Side-chain substitutions in a minibinder against GTP cyclohydrolase 1

The target is GTP cyclohydrolase 1 from Mycobacterium, the enzyme that catalyses the first step of folate synthesis. The site comprises a beta strand and nearby helices and loops, with a mix of aromatic, aliphatic and charged side chains. All structures and binding outcomes here are computed, not measured.

Target sequence: MLRHADLSMLAGGSPPAPDSISEVLIARPIPFHSLCEQHLLPFYGVVRVGYVPDETQLGPSELARIVDACARGIQIQRRMTTRIALWLHHQLAPRGVGVLVEAVHICTPPSRVSAVGTQTLTTAYYGSFFESTRARHEFLTLASQEQASTQKGK

Starting binder sequence: MSNYDFKLPPDRRPALFEVIDDKGTLKVTIDSKGKARVYRLGELIEEVSVKSFSEFHEFADKKFDEFENE

Predicted complex (target, then binder):
């Protein structure tokens, strides 16, 4: 999990003050698989979650359970994305939340598997993430760095 | 602790949804005043007022469905 004090955001080596830009919590990527409502074929990938907590934080296992519940059955990727974000927005009541889903759809590459590079990205933001372009860009940057760091052992 | 540090109830808070694929990018937003906006490749192409959180989600679904089926 990345914190606002993640060193990739620091210039000069000193951590910023606690109340600077980065109180965002970034969860480790959560793998998922589902069935596409439009084609009844699989889509799969990872869900990335970032939020600015108020009182409550969720552990990795609780986030994974929420993602699994939202991915269960037949889904549309962008609705799955907004459902996860909306659940966190209402139930966790963070100051802001962002969800990114990166997925490959089996129905997309009709000619061959090499079209696996055809990923669809869907995002949903509520609260403080809507108001701040910088916060959204920071979330996407940190989420990408976390994937590279945790998925090195392919 | 008595209240969360929010000015608006959750179903009136602003939101931003985005899809990025090989056709490009579609973004749909709702501000706290109920103004929904659609952006294609960063350019504003539609702006409407919606009356509810549910109406916004229906509007957004329609726009994303159109984009995904192009």
């Amino acid at each position: 999990m990345l914190r606002h004090a993640d060193l990739s955001m620091l210039a000069g080596g000193s951590p910023p003050a606690p109340d600077s830009i980065s109180e965002v919590l970034i969860a480790r990527p959560i793998p998922f698989h589902s069935l596409c409502e439009q084609h009844l074929l699989p889509f799969y990938g990872v869900v990335r979650v970032g939020y600015v907590p108020d009182e409550t934080q969720l552990g990795p296992s609780e986030l994974a359970r929420i993602v699994d519940a939202c991915a269960r059955g037949i889904q549309i990727q962008r609705r799955m994305t907004t459902r996860i974000a909306l659940w966190l927005h209402h139930q966790l009541a963070p100051r802001g939340v962002g969800v990114l889903v990166e997925a490959v759809h089996i129905c997309t590459p009709p000619s061959r598997v090499s079209a696996v590079g055809t990923q669809t990205l869907t995002t949903a933001y509520y609260g403080s993430f809507f108001e701040s372009t910088r916060a959204r860009h920071e979330f996407l940057t940190l989420a990408s760095q976390e994937q590279a760091s945790t998925q090195k052992g392919k | 602790m008595s209240n969360y540090d929010f000015k608006l109830p959750p179903d009136r808070r602003p939101a931003l949804f985005e899809v990025i694929d090989d056709k490009g990018t579609l973004k749909v937003t709702i501000d706290s005043k109920g103004k929904a906006r659609v952006y294609r490749l960063g350019e504003l192409i539609e702006e409407v007022s919606v009356k509810s959180f549910s109406e916004f989600h229906e509007f957004a679904d329609k726009k994303f469905d159109e984009f995904e089926n192009e």

The 70-residue binder pairs its first strand with the target's Leu121 to Gly127 stretch. The preceding binder loop lies by target His89, and the binder helix faces target Arg78, Arg79 and Tyr126. Each candidate is built from and compared with the reference, the best design so far, initially the starting binder.

Q: Binder Asp21, in the first strand, only grazes target Gln119 and Thr120. How does D21Y affect the thermodynamic favourability of binding?

A: It is predicted to fall sharply. No reliable bound arrangement emerges, and the aspartate's faint contacts do not explain so large a loss.

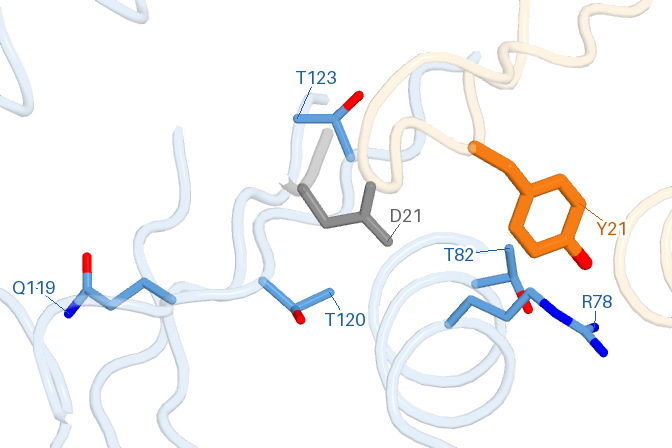
D21Y overlaid on the reference pose, with the old side chain gray, the new one orange and target residues, including Gln119 and Thr120, blue. In every panel, a dashed line is a polar contact in that particular model; the text follows the consensus of the predictions, so the two can differ.

Q: Binder Arg13, in the loop, rests against target His89. Does R13K improve recognition of the target?

A: No, predicted recognition worsens. Lysine makes no lasting contact, although binder Phe6 gains one with target Leu86. The charge is conserved, so arginine's flat guanidinium group may be what suits the histidine ring.

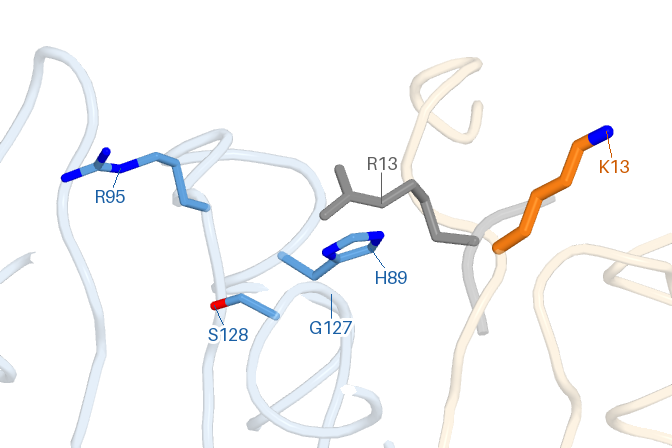
R13K with target His89, Arg95, Gly127 and Ser128.

Q: Binder Glu18, in the first strand, shares a backbone hydrogen bond with target Thr123. Is the E18R variant a stronger binder than the reference?

A: No, it is predicted to be far weaker, with no dependable placement on the target. Arginine could make the same backbone bond, so charge reversal at an arginine-rich site is a possible cause.

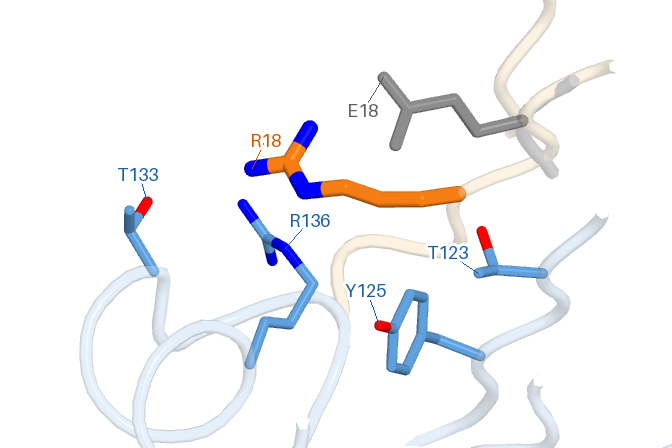
E18R overlaid on the reference pose, with target Thr123, Tyr125 and Arg136.

Q: E18F puts an aromatic ring at that same strand position, paired with target Thr123. What happens to the favourability of binding?

A: It drops steeply in the prediction, and the binder's position becomes uncertain. A neutral replacement also does badly, suggesting that the acidic side chain itself matters, though the backbone contact does not show why.

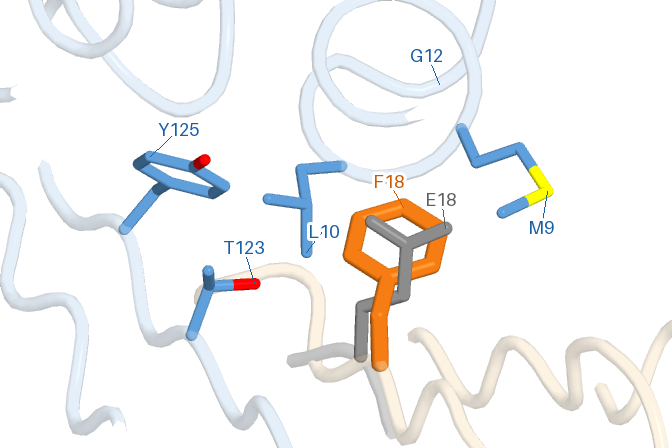
E18F with target Met9, Leu10, Thr123 and Tyr125.

Q: Binder Leu16, in the first strand, pairs with the backbone of target Tyr125 and nestles against target Tyr125, Phe130 and Arg136. Does L16R improve recognition?

A: No, modelled recognition is much worse, with no well-defined complex. A positive charge is probably unwelcome on this largely aromatic patch beside a target arginine.

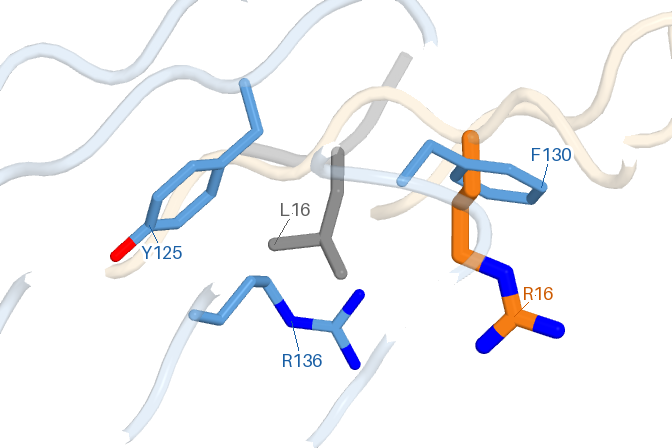
L16R overlaid on the reference pose, with target Tyr125, Phe130 and Arg136.

Q: Binder Asp61, on the helix, forms salt bridges with target Arg78 and Arg79. Does the D61L variant bind more strongly than the reference?

A: No, it is expected to bind far more weakly, and it cannot be placed with confidence. Leucine has no charge to offer the arginines, which likely accounts for the loss.

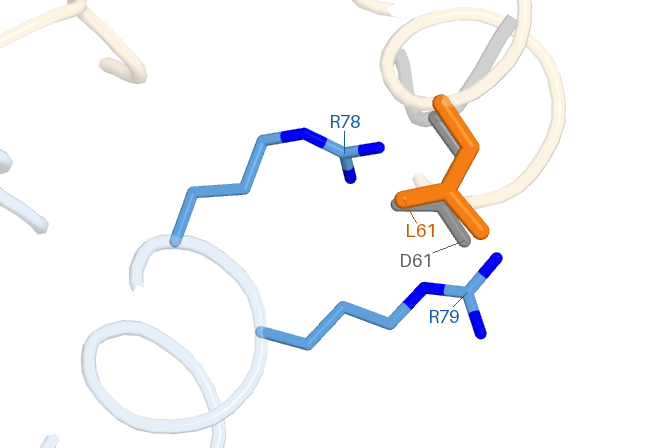
D61L overlaid on the reference pose, with target Arg78 and Arg79.

Q: Binder Phe64, also on the helix, lies against target Arg78. How does F64D change the favourability of binding?

A: Computed favourability goes far down, leaving no trustworthy pose. Although aspartate could pair with arginine, this position seems to need a broad nonpolar face for the arginine to lie on.

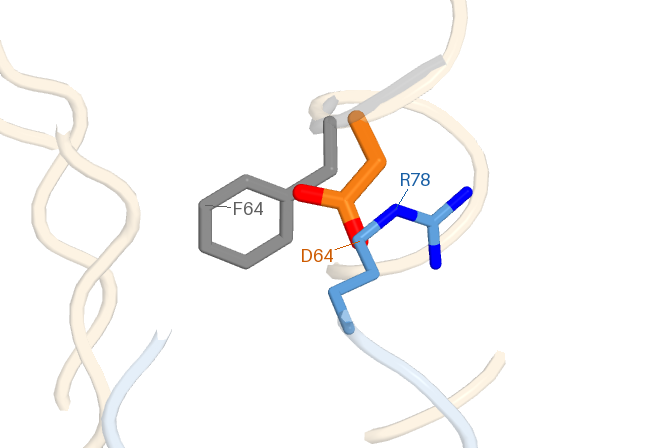
F64D overlaid on the reference pose, with target Arg78.

Q: Binder Leu8, in the loop, has no persistent contact with the target. Does L8I improve recognition?

A: Yes, predicted recognition improves, and this candidate becomes the reference. Ile8 just brushes target His89, while binder Arg12 replaces Arg13 against that histidine and adds a backbone hydrogen bond to it. Isoleucine branches closer to the backbone, so it may act by reshaping the loop.

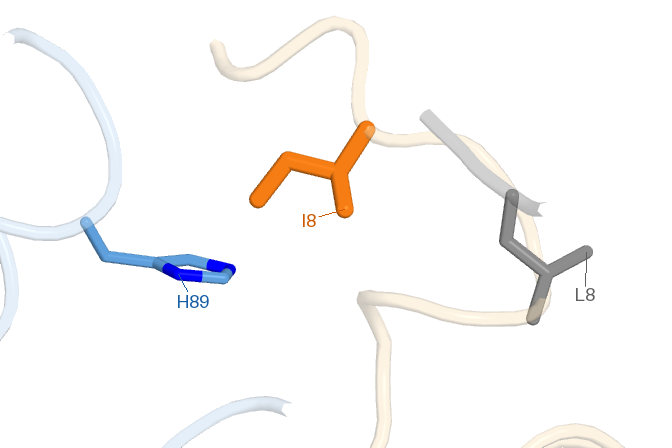
L8I with target His89, the old binder overlaid on the new pose.

Q: With Ile8 carried forward, E18K replaces the binder glutamate whose backbone pairs with target Thr123. Is this variant a stronger binder than the reference?

A: No, it is predicted to be much weaker, and no convincing complex forms. Arginine, phenylalanine and lysine all remove the negative charge, which is plausibly their shared problem.

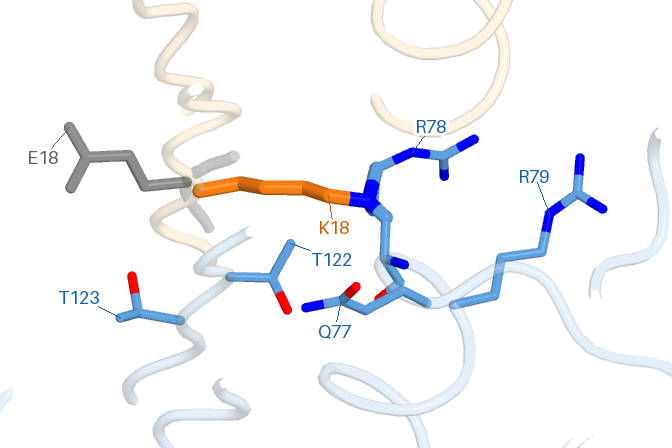
E18K with target Arg78, Arg79, Thr122 and Thr123.

Q: Binder Phe17, in the first strand, sits against target Thr82, Ala124 and Tyr126. How does F17T affect the favourability of binding?

A: It is computed to fall greatly, and the binding geometry is unresolved. Threonine is probably too small and polar to cover this mostly hydrophobic surface.

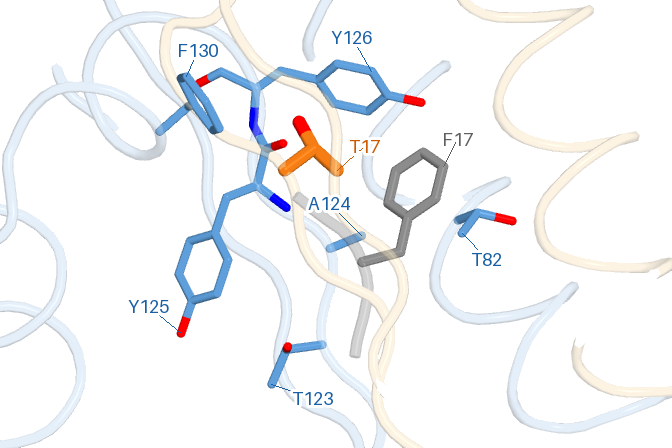
F17T overlaid on the reference pose, with target Thr82, Ala124 and Tyr126.

Q: In the current reference, binder Asp21 rests on target Thr120. Does D21Y improve recognition in this setting?

A: No; predicted recognition is essentially unaffected, and Asp21 stays. Tyrosine skims target Arg78. Binder Glu18 gains a backbone hydrogen bond to target Thr123, and target Phe130 contacts binder Asp31 in place of Leu16. The same substitution was very costly before L8I, a difference these contacts do not readily explain.

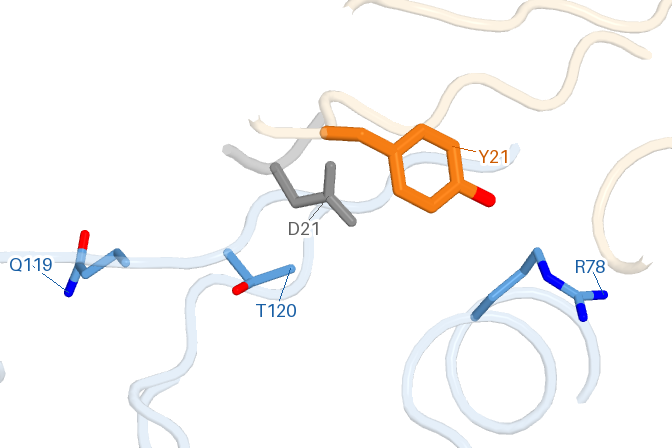
D21Y with target Arg78, Gln119 and Thr120.

Q: Binder Arg12, in the loop, forms a salt bridge with target Asp54 and hydrogen bonds to the backbone of target Ala93 and Pro94. It also lies against target His89, with a backbone hydrogen bond to it. Is the R12V variant a stronger binder?

A: No, it is about equivalent in the prediction, so Arg12 is kept. The binder shifts, and valine settles against target Leu86, His89 and Tyr126. Binder Phe53 and His57 lose their packing and hydrogen bond, respectively, with target Tyr126, and binder Asp65 loses its salt bridge with target Arg79. New hydrophobic contact may offset these losses.

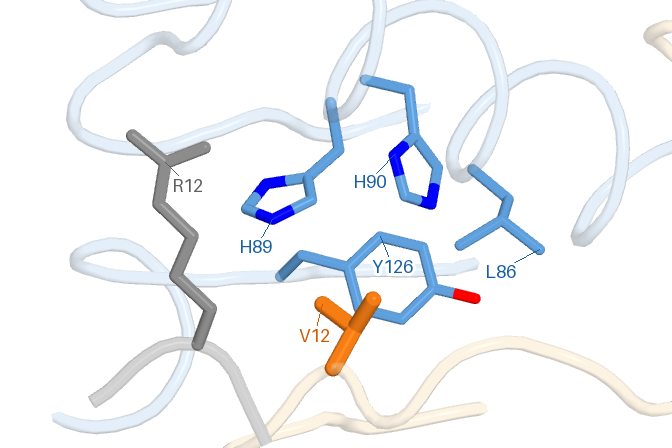
R12V with target Leu86, His89, His90 and Tyr126, the old binder overlaid on the new pose.

Q: R12M replaces the same arginine, with its links to target Asp54, His89, Ala93 and Pro94. How does the favourability of binding respond?

A: It is predicted to go down. The pose moves and methionine finds no stable partner. Binder His57 loses its hydrogen bond to target Tyr126, while binder Phe6 picks up target Trp87. Unlike valine, methionine apparently offers little in exchange for arginine's polar network.

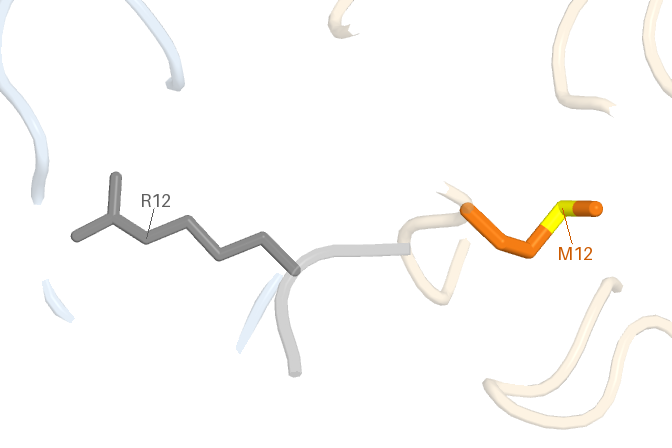
R12M, the old binder overlaid on the new pose, with no target residue near enough to draw.

Q: Binder Glu68, near the end of the helix, forms a salt bridge with target Arg78. Does E68S improve recognition?

A: No; modelled recognition is about the same, and Glu68 remains. Serine makes only glancing contact with target Gln38. The bridge may be dispensable because binder Asp61 also pairs with that arginine.

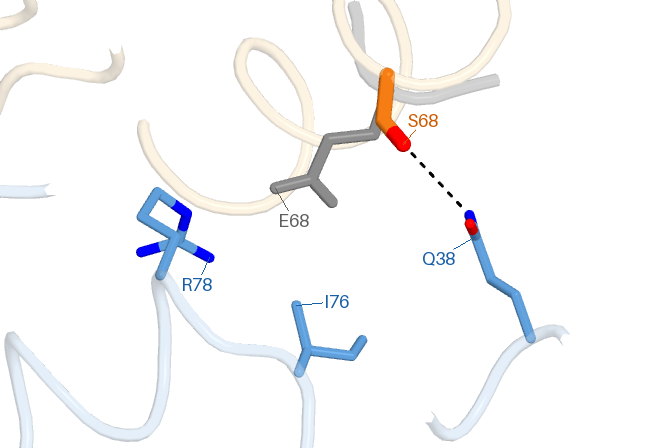
E68S with target Gln38, Ile76 and Arg78.

Q: In this reference, Asp61 on the binder helix forms a salt bridge with target Arg78. Is the D61Y variant a stronger binder?

A: No, its computed binding is far weaker. Tyrosine lies against target Arg79 and hydrogen bonds to target Thr82. As with leucine, the missing negative charge is the likely cause, and the new contacts do not appear to make up for it.

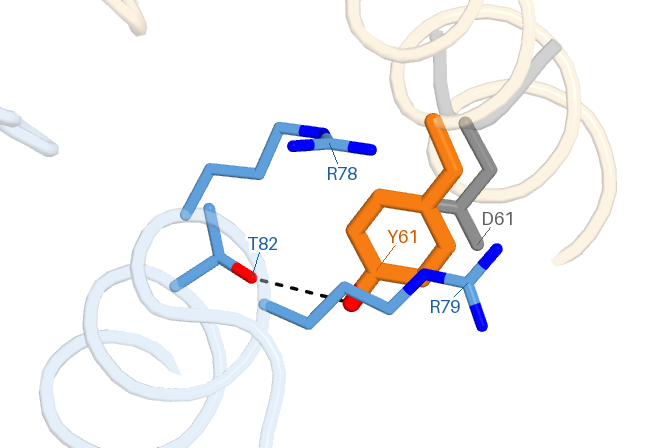
D61Y with target Arg78, Arg79 and Thr82.

Q: F17L replaces the ring in the binder strand that touches target Thr82, Ala124 and Tyr126. How does it affect the favourability of binding?

A: Predicted favourability goes up, and this candidate becomes the reference. Leucine keeps the contacts with target Ala124 and Tyr126 but gives up Thr82. Binder Ile8 now sits against target His89, and binder Asp31 against target Phe130. Leucine may supply the hydrophobic bulk that threonine lacks while fitting more easily than phenylalanine.

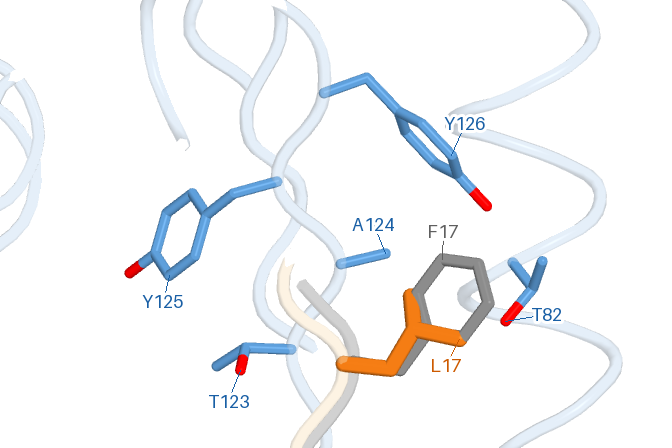
F17L with target Thr82, Ala124 and Tyr126.

Q: F64Y adds a hydroxyl to the ring on the binder helix that rests against target Arg78. Does it improve recognition?

A: No, predicted recognition worsens greatly. Tyrosine still meets target Arg78, but binder Val19 loses that contact, and binder Phe6 leaves target Leu86 and His90. Together with F64D, this suggests that polar groups fit poorly here, though the link to the loop is unclear.

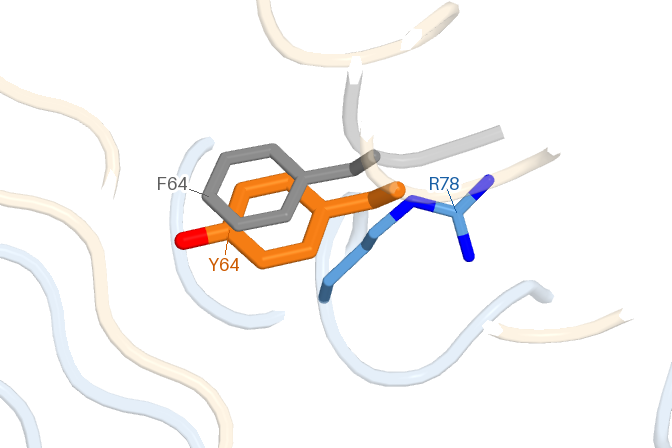
F64Y with target Arg78.

The best design overall is L8I+F17L. It is predicted to bind far better than the starting binder, with a confidently modelled interface.

Final binder sequence: MSNYDFKIPPDRRPALLEVIDDKGTLKVTIDSKGKARVYRLGELIEEVSVKSFSEFHEFADKKFDEFENE

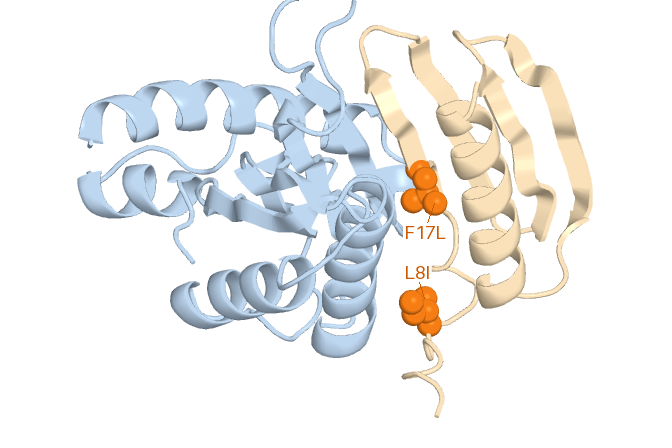
The whole final complex, with the target pale blue, the binder pale orange and the side chains changed by L8I+F17L as orange spheres.

The predictions favour a binder whose positions 14, 16, 18 and 20 pair through the backbone with target Gly127, Tyr125, Thr123 and Leu121. Along this stretch they prefer hydrophobic leucine to arginine at 16, leucine to phenylalanine and especially threonine at 17, and glutamate to the basic or aromatic replacements at 18.

On the binder helix, they favour acidic Asp61 and nonpolar, aromatic Phe64 facing target Arg78 and Arg79, while position 68 tolerates losing its charge. In the binder loop, they favour Ile8 beside target His89 and a residue at 12 that engages the target, through either arginine's polar bonds or valine's packing. The main changes they advise against are removing the acid at 18 or 61, placing a positive charge at 16, and introducing polar groups at 17 or 64.